Engineer: The starting design is an antibody Fv against a DUF6362 domain-containing protein from Pelagibius.

Target: MIAHEPGPRCGRESSKAEFRTKLTIQHGYKLAEEAGRDQPSLKDAIWELLMEAADTLKRLPNRERGWLTATSRAHWPEVVRDFDTGGSRSRVVRLRRAPASAEAIDRMDEVLQWLVHAGGAKPQRDVGVLFGLACGLKVMSLKQRYGCGRRTVYDIRDRSLLRLCKWLSGDVGKRRY

Starting design: VH: EVQLVESGGGLVKPGGSLKLSCTASGFTFSSYGMSWVRQTPEKRLEWVAFIGFVLGNQYYPDTVKGRFTISRDNAENTLYLQMSSLKSEDTAIYYCARFGPWTFDYWGLGTTLTVSS VL: DIQMTQSPSSLSASLGGRVTITCKASQDIYEELAWYQHKPGKGPRLLIHYAVNLHPGIPSRFSGSGSGRDYSFSISNLEPEDVATYYCLQDYSGYSFGAGTKLELK

Folding the sequences together gives this model.
């Protein structure tokens, strides 16, 4: 005898998740405006969010890397581990690098989960190139690691960003970024 | 286990209106983009409308823009297509489709709209 | 708008045989192409996504290839259940379907 545990997922929970994602995207637009974009696109907003997530990942304390990031990593694409270097404990001595806020960590966790939707025909390459560029890796290093074939690193990034845009908003727009 | 069931099709005169529905089950409806795609009598498939799940943005091809409105009710797991100013060219089987991780991955069986005098 | 030119419009082949269907896009679509099987009275069935990836649960006798503007879809070891109309879809920019290929067995 196995009891059926829960009722159906209520629209209330879905509404909270949709609201959090809208706030995250709004923050991406603000970051893009601060970066000098006049009237930034969704693609611009997502790119800035990825760069923020990469920076936040570098700032995580070692304890949170071991516990929180392991739990969160269960929901991130495996390729993200290529960019989680474990961080040096001596990074704390750089007074200009404040710890990431709780809000930035929450945004990072959400944005890194989106990356599962960025991949196309070669998802490990696509996500690795996209997030590697957000982490500041050099183009040549990414080409050597992932083998880009006839596509440039920037073509792969731009297509991966557009896949995220399509997943998040359904943007089938006439404008290209 | 994913199921999409369209309803509301029928016979309509040119210039008329009709609202289609698609009831979803077997997945978290509010976490997926949804679309209407139609098959013409000539057996061509044509995209008709798309609605996102995060921003709720609506997208249409020029052939139906201004005449058709896609909407969703996440509490009822239902997708809608409100059609107005119907033309004979709108005669088709209308499919509800879920936009999955890669592309449209699940489709309903369709509901038939006939626009005729 | 991206136009998809699908060939042939129909074909006939023997049980156990192999067929190939092509789609050509009016511009580079960066492998954002899917293949569908459609039978009367049913919804389209996703077979291949991203030009080359077999969708979960689809038999390996279905395959896709191509890049840029030129894409191909093949069925090997044809079975009676493969009688259907096949469509490509680009979803790189908007959504455009090929005109379809009706497959019949001889």
């Amino acid at each position: 005898m196995i009891a059926h545990e829960p009722g159906p997922r209520c629209g209330r929970e879905s509404s909270k998740a949709e609201f959090r994602t809208k706030l995250t995207i709004q923050h991406g637009y603000k970051l893009a405006e601060e970066a000098g974009r006049d009237q930034p696109s969704l693609k611009d907003a997502i790119w800035e969010l990825l760069m923020e997530a990469a920076d936040t990942l570098k700032r995580l304390p070692n304890r949170e890397r071991g516990w929180l990031t392991a739990t969160s990593r269960a929901h991130w694409p495996e390729v993200v581990r290529d960019f989680d270097t474990g961080g040096s404990r001596s990074r704390v001595v750089r007074l200009r690098r404040a710890p990431a806020s709780a809000e930035a960590i929450d945004r990072m966790d959400e944005v890194l989960q989106w990356l599962v939707h960025a991949g196309g025909a070669k998802p490990q390459r696509d996500v690795g190139v996209l997030f590697g560029l957000a982490c500041g890796l050099k183009v040549m290093s990414l080409k050597q690691r992932y083998g880009c074939g006839r596509r440039t690193v920037y073509d792969i990034r731009d297509r991966s960003l557009l896949r995220l845009c399509k997943w998040l908003s359904g943007d089938v727009g006439k404008r290209r970024y | 286990e994913v199921q999409l069931v369209e309803s509301g099709g029928g016979l309509v005169k040119p210039g008329g209106s009709l609202k289609l529905s698609c009831t979803a089950s077997g997945f978290t409806f509010s976490s997926y983009g949804m679309s209407w795609v139609r098959q013409t009598p000539e057996k061509r498939l044509e995209w008709v409308a798309f609605i996102g799940f995060v921003l709720g943005n609506q997208y249409y091809p020029d052939t139906v823009k201004g005449r058709f409105t896609i909407s969703r009710d996440n509490a009822e797991n239902t997708l809608y297509l409100q059609m107005s100013s119907l033309k004979s060219e709108d005669t088709a089987i209308y499919y509800c489709a879920r936009f999955g991780p890669w592309t449209f991955d699940y489709w309903g069986l369709g509901t038939t709209l006939t626009v005729s005098s | 708008d991206i136009q998809m030119t699908q060939s042939p419009s129909s074909l006939s082949a023997s049980l156990g045989g192999r067929v190939t269907i092509t789609c050509k896009a009016s511009q580079d679509i960066y492998e954002e192409l899917a293949w569908y099987q459609h039978k009367p009275g049913k919804g389209p069935r996703l077979l291949i996504h991203y030009a080359v990836n077999l969708h979960p649960g689809i038999p390996s006798r279905f395959s896709g290839s191509g890049s840029g503007r030129d894409y191909s879809f093949s069925i090997s070891n044809l079975e009676p259940e493969d009688v259907a109309t096949y469509y490509c879809l680009q979803d790189y920019s908007g959504y455009s379907f090929g005109a379809g290929t009706k497959l019949e067995l001889k």

How does it sit?

Analyst: Every structure and outcome here is a computed prediction, with no binding measurements behind it. Numbering runs sequentially along each chain. The heavy chain (HC) covers the target's W167 with Y32 and F53, and reaches the helix carrying S14, E18 and T21. The light chain (LC) faces a basic patch, pairing D28, E31 and E32 with the target's R150, R151, R159 and R163. Both chains meet the loop from G170 to V172.

Engineer: With that as the parent, what about HC F to L at position 53 and LC D to E at position 28?

Analyst: The variant comes out far behind in the prediction, with no reliable pose. In the parent, HC F53 rests on the target's W167 and LC D28 forms a salt bridge with R151. Leucine gives up the aromatic face and glutamate moves the charge outward; either could matter.

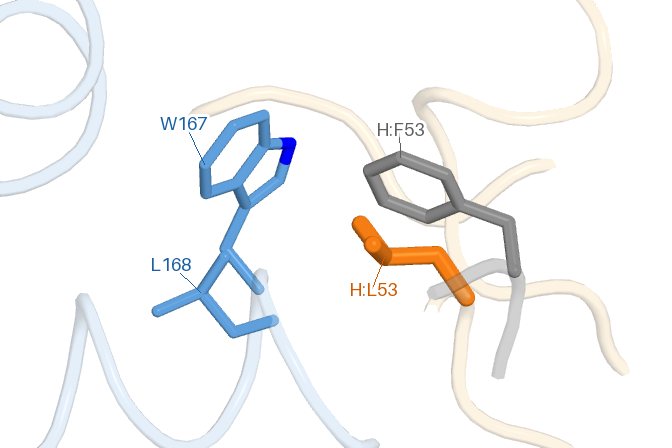
HC F to L at position 53 near target W167 and L168, with the old side chain gray, the new one orange and target residues blue. The close-ups each come from a single predicted structure, whose polar contacts are dashed; some don't hold up in repeat predictions, and the text doesn't count them.

Engineer: And HC Y to Q at position 59 with HC F to V at position 99?

Analyst: The modelled interface deteriorates sharply. HC Y59 lies against the target's G170 and D171, and HC F99 against K166. Losing two rings plausibly removes broad packing surfaces, but the variant's placement is too uncertain to tell.

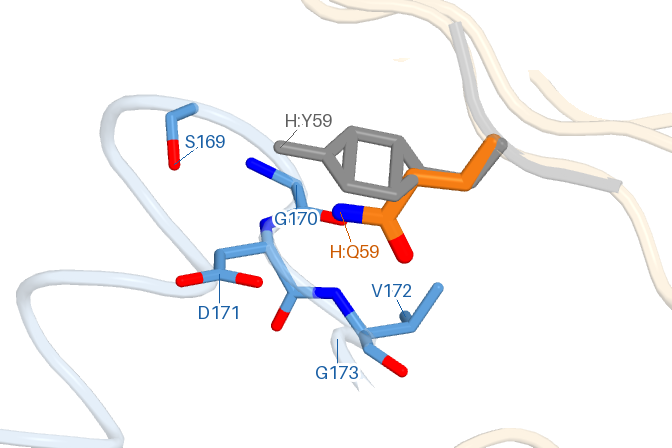
HC Y to Q at position 59, laid onto the parent's pose, beside target S169 to G173.

Engineer: How about HC G to D at position 100 and LC Y to L at position 92?

Analyst: That pair is predicted to impair binding, and yields no dependable pose. HC G100 grazes the target's W167, where aspartate might crowd the ring. LC Y92 packs on R159 and hydrogen-bonds to R176, a bond leucine's side chain cannot make.

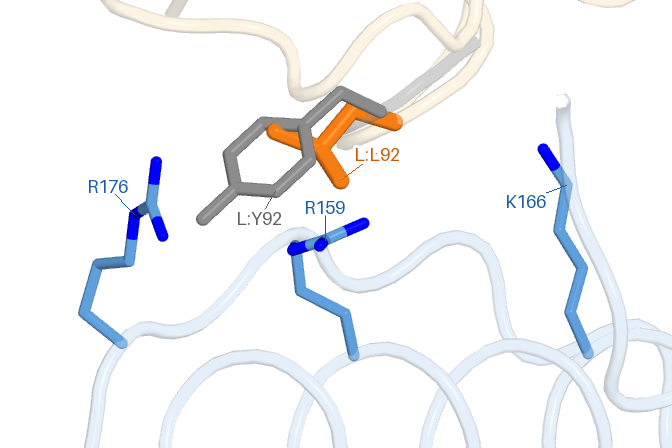
LC Y to L at position 92, with target R159, K166 and R176.

Engineer: Take LC D to T at position 28 and LC N to Y at position 53.

Analyst: This comes out far behind, without a settled pose. Threonine lacks the charge for LC D28's bridge to the target's R151, while tyrosine adds bulk where LC N53 only brushes G120 and A121. The two effects cannot be separated.

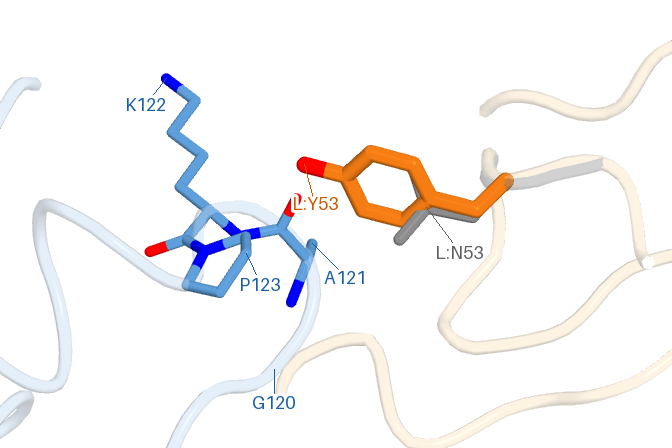
LC N to Y at position 53, laid onto the parent's pose, beside target G120 to P123.

Engineer: What of HC L to N at position 55, HC W to H at position 102 and LC V to I at position 52?

Analyst: The prediction is essentially level, so the parent stays. HC position 55 trades packing on the target's S169 for a faint touch of K22, and neither residue at HC position 102 makes steady contact. LC I52 sits more fully on A121 than valine does. Elsewhere, HC V54 gains K22 and LC E31 loses its R150 bridge, so small gains and losses may cancel.

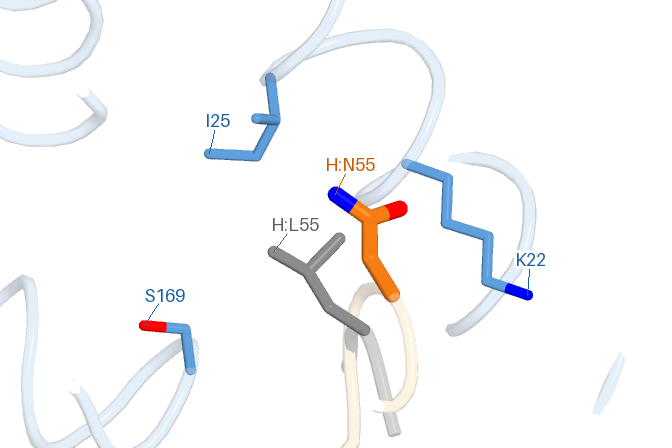
HC L to N at position 55, near target K22, I25 and S169.

Engineer: Now HC L to N at position 55, LC Y to D at position 50 and LC G to H at position 94?

Analyst: The modelled interface deteriorates, and no trustworthy pose emerges. In the parent, HC L55 meets the target's S169, LC Y50 covers G120, A121 and R163, and LC G94 skims V172. The HC mutation is tolerated in the previous variant, but that cannot pin the loss on either LC mutation.

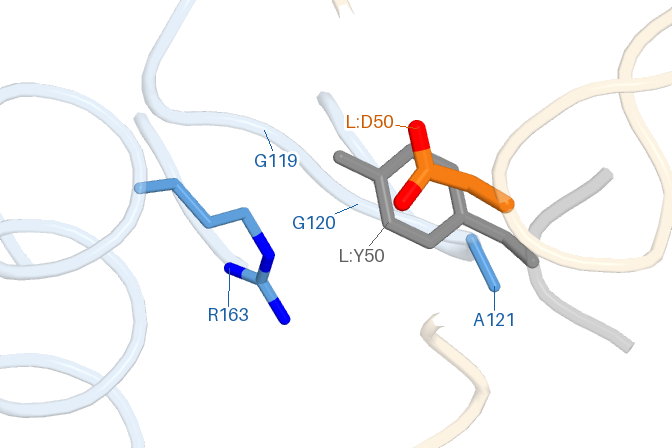
LC Y to D at position 50, with target G119, G120, A121 and R163.

Engineer: Consider three LC mutations: E to T at position 32, N to V at position 53 and G to Q at position 94.

Analyst: Together they are predicted to impair binding severely, leaving the pose unresolved. LC E32 bridges the target's R159 and R163, which neutral threonine cannot do. That is a plausible cause, since LC N53 and G94 make only glancing contacts, though it is not isolated.

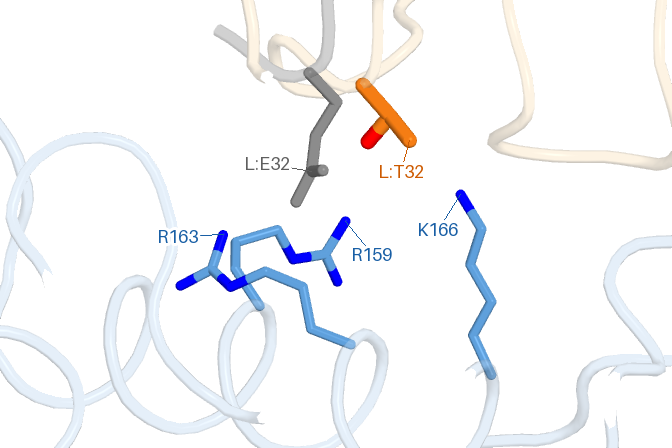
LC E to T at position 32, facing target R159, R163 and K166.

Engineer: What about HC Y to M at position 32 and LC E to D at position 31?

Analyst: The prediction puts it far behind, with no credible placement. Methionine removes a ring from beside the target's W167. Aspartate keeps LC E31's charge but is a carbon shorter, and may struggle to reach R150 and R151.

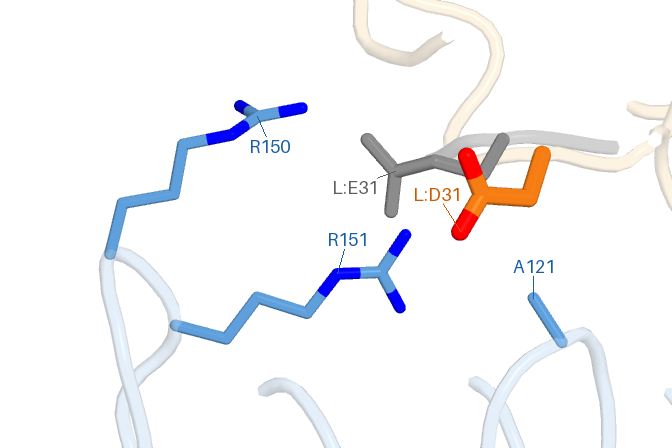
LC E to D at position 31, near target A121, R150 and R151.

Engineer: And HC Y to K at position 32 with HC L to Y at position 55?

Analyst: The modelled interface deteriorates greatly, and the pose is uncertain. Lysine replaces the ring on the target's W167 with a positive charge, perhaps unwelcome on this basic surface. Tyrosine may also be too large where HC L55 meets S169.

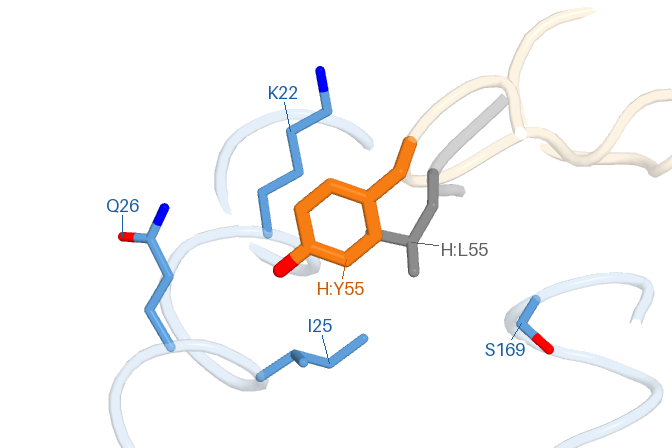
HC L to Y at position 55, among target K22, I25, Q26 and S169.

Engineer: How do HC F to N at position 53 and HC Y to S at position 59 fare?

Analyst: They come out far behind in the prediction, again without a firm pose. Small polar side chains replace the rings on the target's W167 and on G170 and D171. Each position now features in two large losses, suggesting that the rings matter, though neither is changed alone.

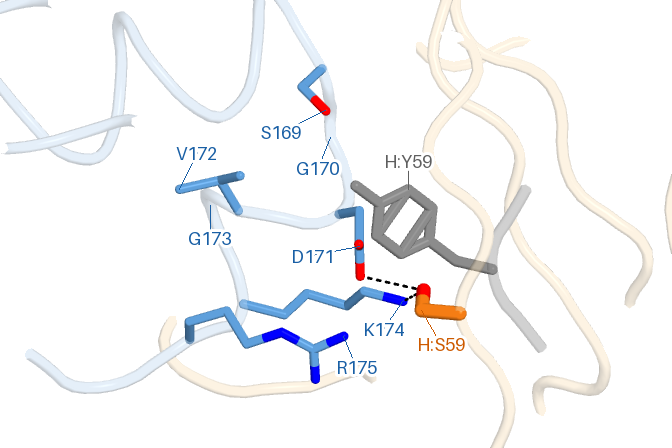
HC Y to S at position 59, alongside target S169 to R175.

Engineer: Next, HC G to A at position 52, HC W to H at position 102 and LC Y to D at position 50?

Analyst: The modelled interface improves, and this becomes the parent. HC A52 turns a light touch on the target's S169 into packing, and HC H102 gains a hydrogen bond to G119's backbone. LC D50 keeps only the G120 contact, while LC V52 settles onto A121, LC N53 bonds to its backbone and HC V54 gains K22. Smaller side chains may let this target loop approach more closely. The H102 and D50 mutations appear earlier without a gain, so the combination seems to matter.

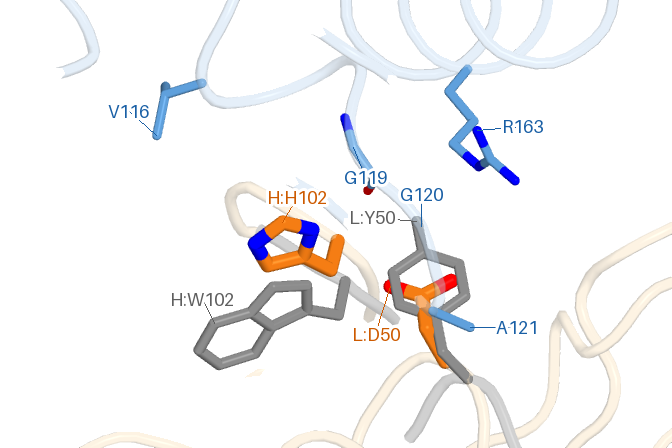
LC Y to D at position 50 and HC W to H at position 102, with target V116, G119, G120, A121 and R163.

Engineer: From there, LC E to G at position 31 and LC S to N at position 93?

Analyst: A large impairment of binding is predicted, with no convincing pose. Glycine removes LC E31's bridge to the target's R151, whereas LC S93 merely skirts G173 and K174. The lost charge is the likelier explanation, but remains an inference.

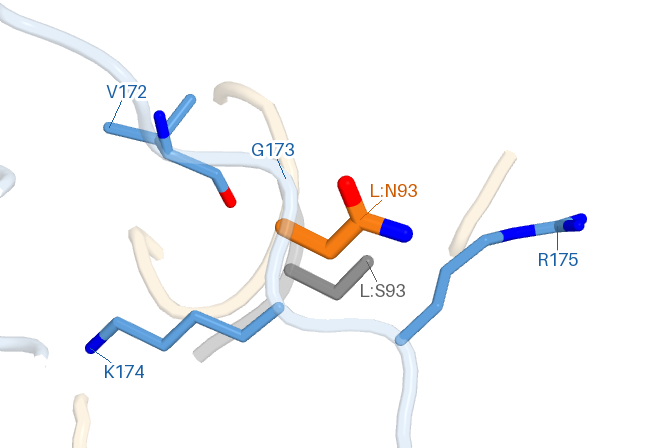
LC S to N at position 93, beside target V172 to R175.

Engineer: What about HC P to A at position 101 and LC G to H at position 94?

Analyst: This variant comes out ahead in the prediction and is carried forward. HC A101 loses proline's packing on the target's H117 but keeps the backbone hydrogen bond. LC position 94 goes from brushing G173 to packing on V172, so histidine may fill space that glycine leaves empty. Its presence in an earlier losing variant again points to context.

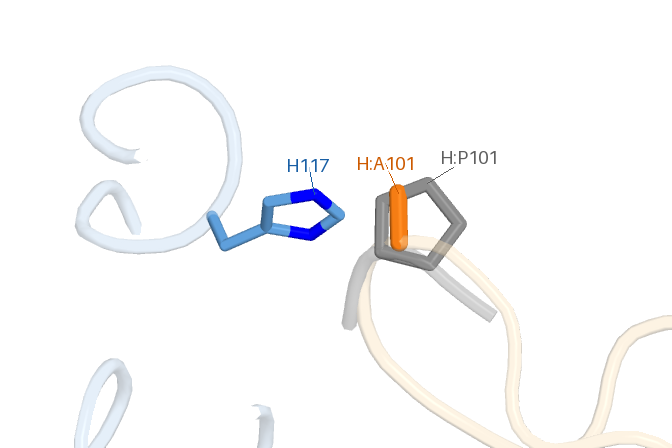
HC P to A at position 101, next to target H117.

Engineer: And HC V to L at position 54 with LC Y to W at position 95?

Analyst: They are predicted to improve binding, giving a new parent. HC L54 keeps the target's T21 and K22, exchanges I25 for L168, and forms a backbone-to-backbone hydrogen bond with L168. LC position 95 shifts from V172 to K166, whose long side chain suits a broad ring. HC Y59 and LC H94 gain bonds to the backbone of D171 and G170 respectively, perhaps helping offset HC N74's lost bond to E18.

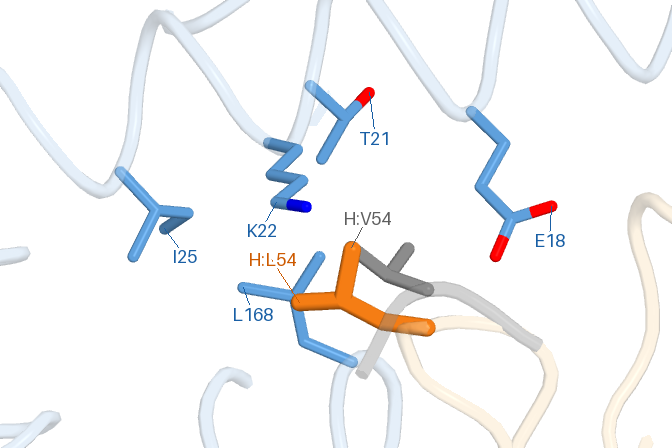
HC V to L at position 54, among target E18, T21, K22, I25 and L168.

Engineer: How about HC G to D at position 26 and LC V to I at position 52?

Analyst: The predicted outcome hardly moves, and the parent is retained. HC position 26 has no steady target contact either way, and LC I52 rests on A121 just as valine does. HC A101's bond to H117 disappears without an evident penalty.

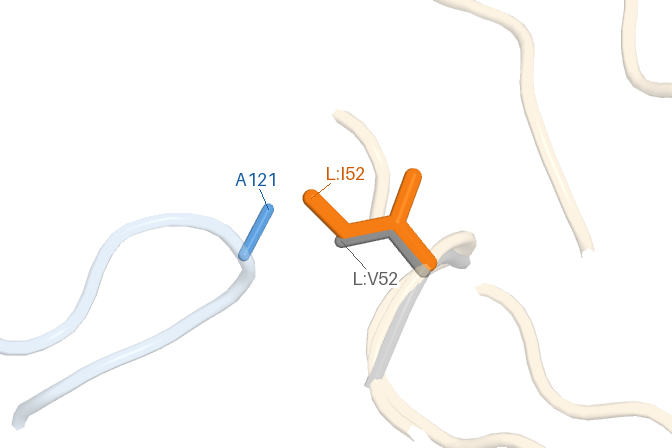
LC V to I at position 52, against target A121.

Engineer: Which design is best overall?

Analyst: The current parent, which comes out far ahead of the start with a confidently predicted interface. It carries HC A52, L54, A101 and H102, and LC D50, H94 and W95.

Final design: VH: EVQLVESGGGLVKPGGSLKLSCTASGFTFSSYGMSWVRQTPEKRLEWVAFIAFLLGNQYYPDTVKGRFTISRDNAENTLYLQMSSLKSEDTAIYYCARFGAHTFDYWGLGTTLTVSS VL: DIQMTQSPSSLSASLGGRVTITCKASQDIYEELAWYQHKPGKGPRLLIHDAVNLHPGIPSRFSGSGSGRDYSFSISNLEPEDVATYYCLQDYSHWSFGAGTKLELK

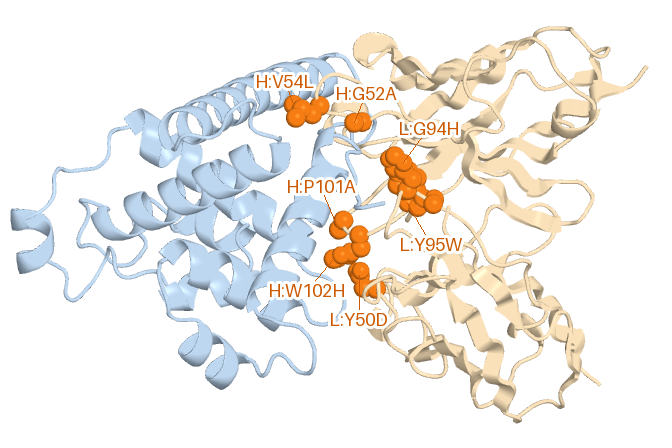
The final complex, with the target pale blue, the binder pale orange and side chains that differ from the start as orange spheres.

Engineer: So what does this target want from a binder?

Analyst: The predictions favor acids at LC positions 28, 31 and 32, facing the target's R151, R159 and R163. They favor rings at HC positions 53 and 99 against W167, HC 59 along G170, LC 92 on R159 and LC 95 on K166. Around the target's L168 and S169, a small HC A52 and a nonpolar HC L54 fit well. Polar groups at HC position 59 and LC positions 53 and 94 can bond to the target's loop backbones.

Avoid neutralizing or resizing those three acids, or removing the rings at HC positions 32, 53, 59 and 99 or LC position 92. Every such variant falls behind in the prediction, although each carries other mutations, so the evidence is for combinations rather than single substitutions.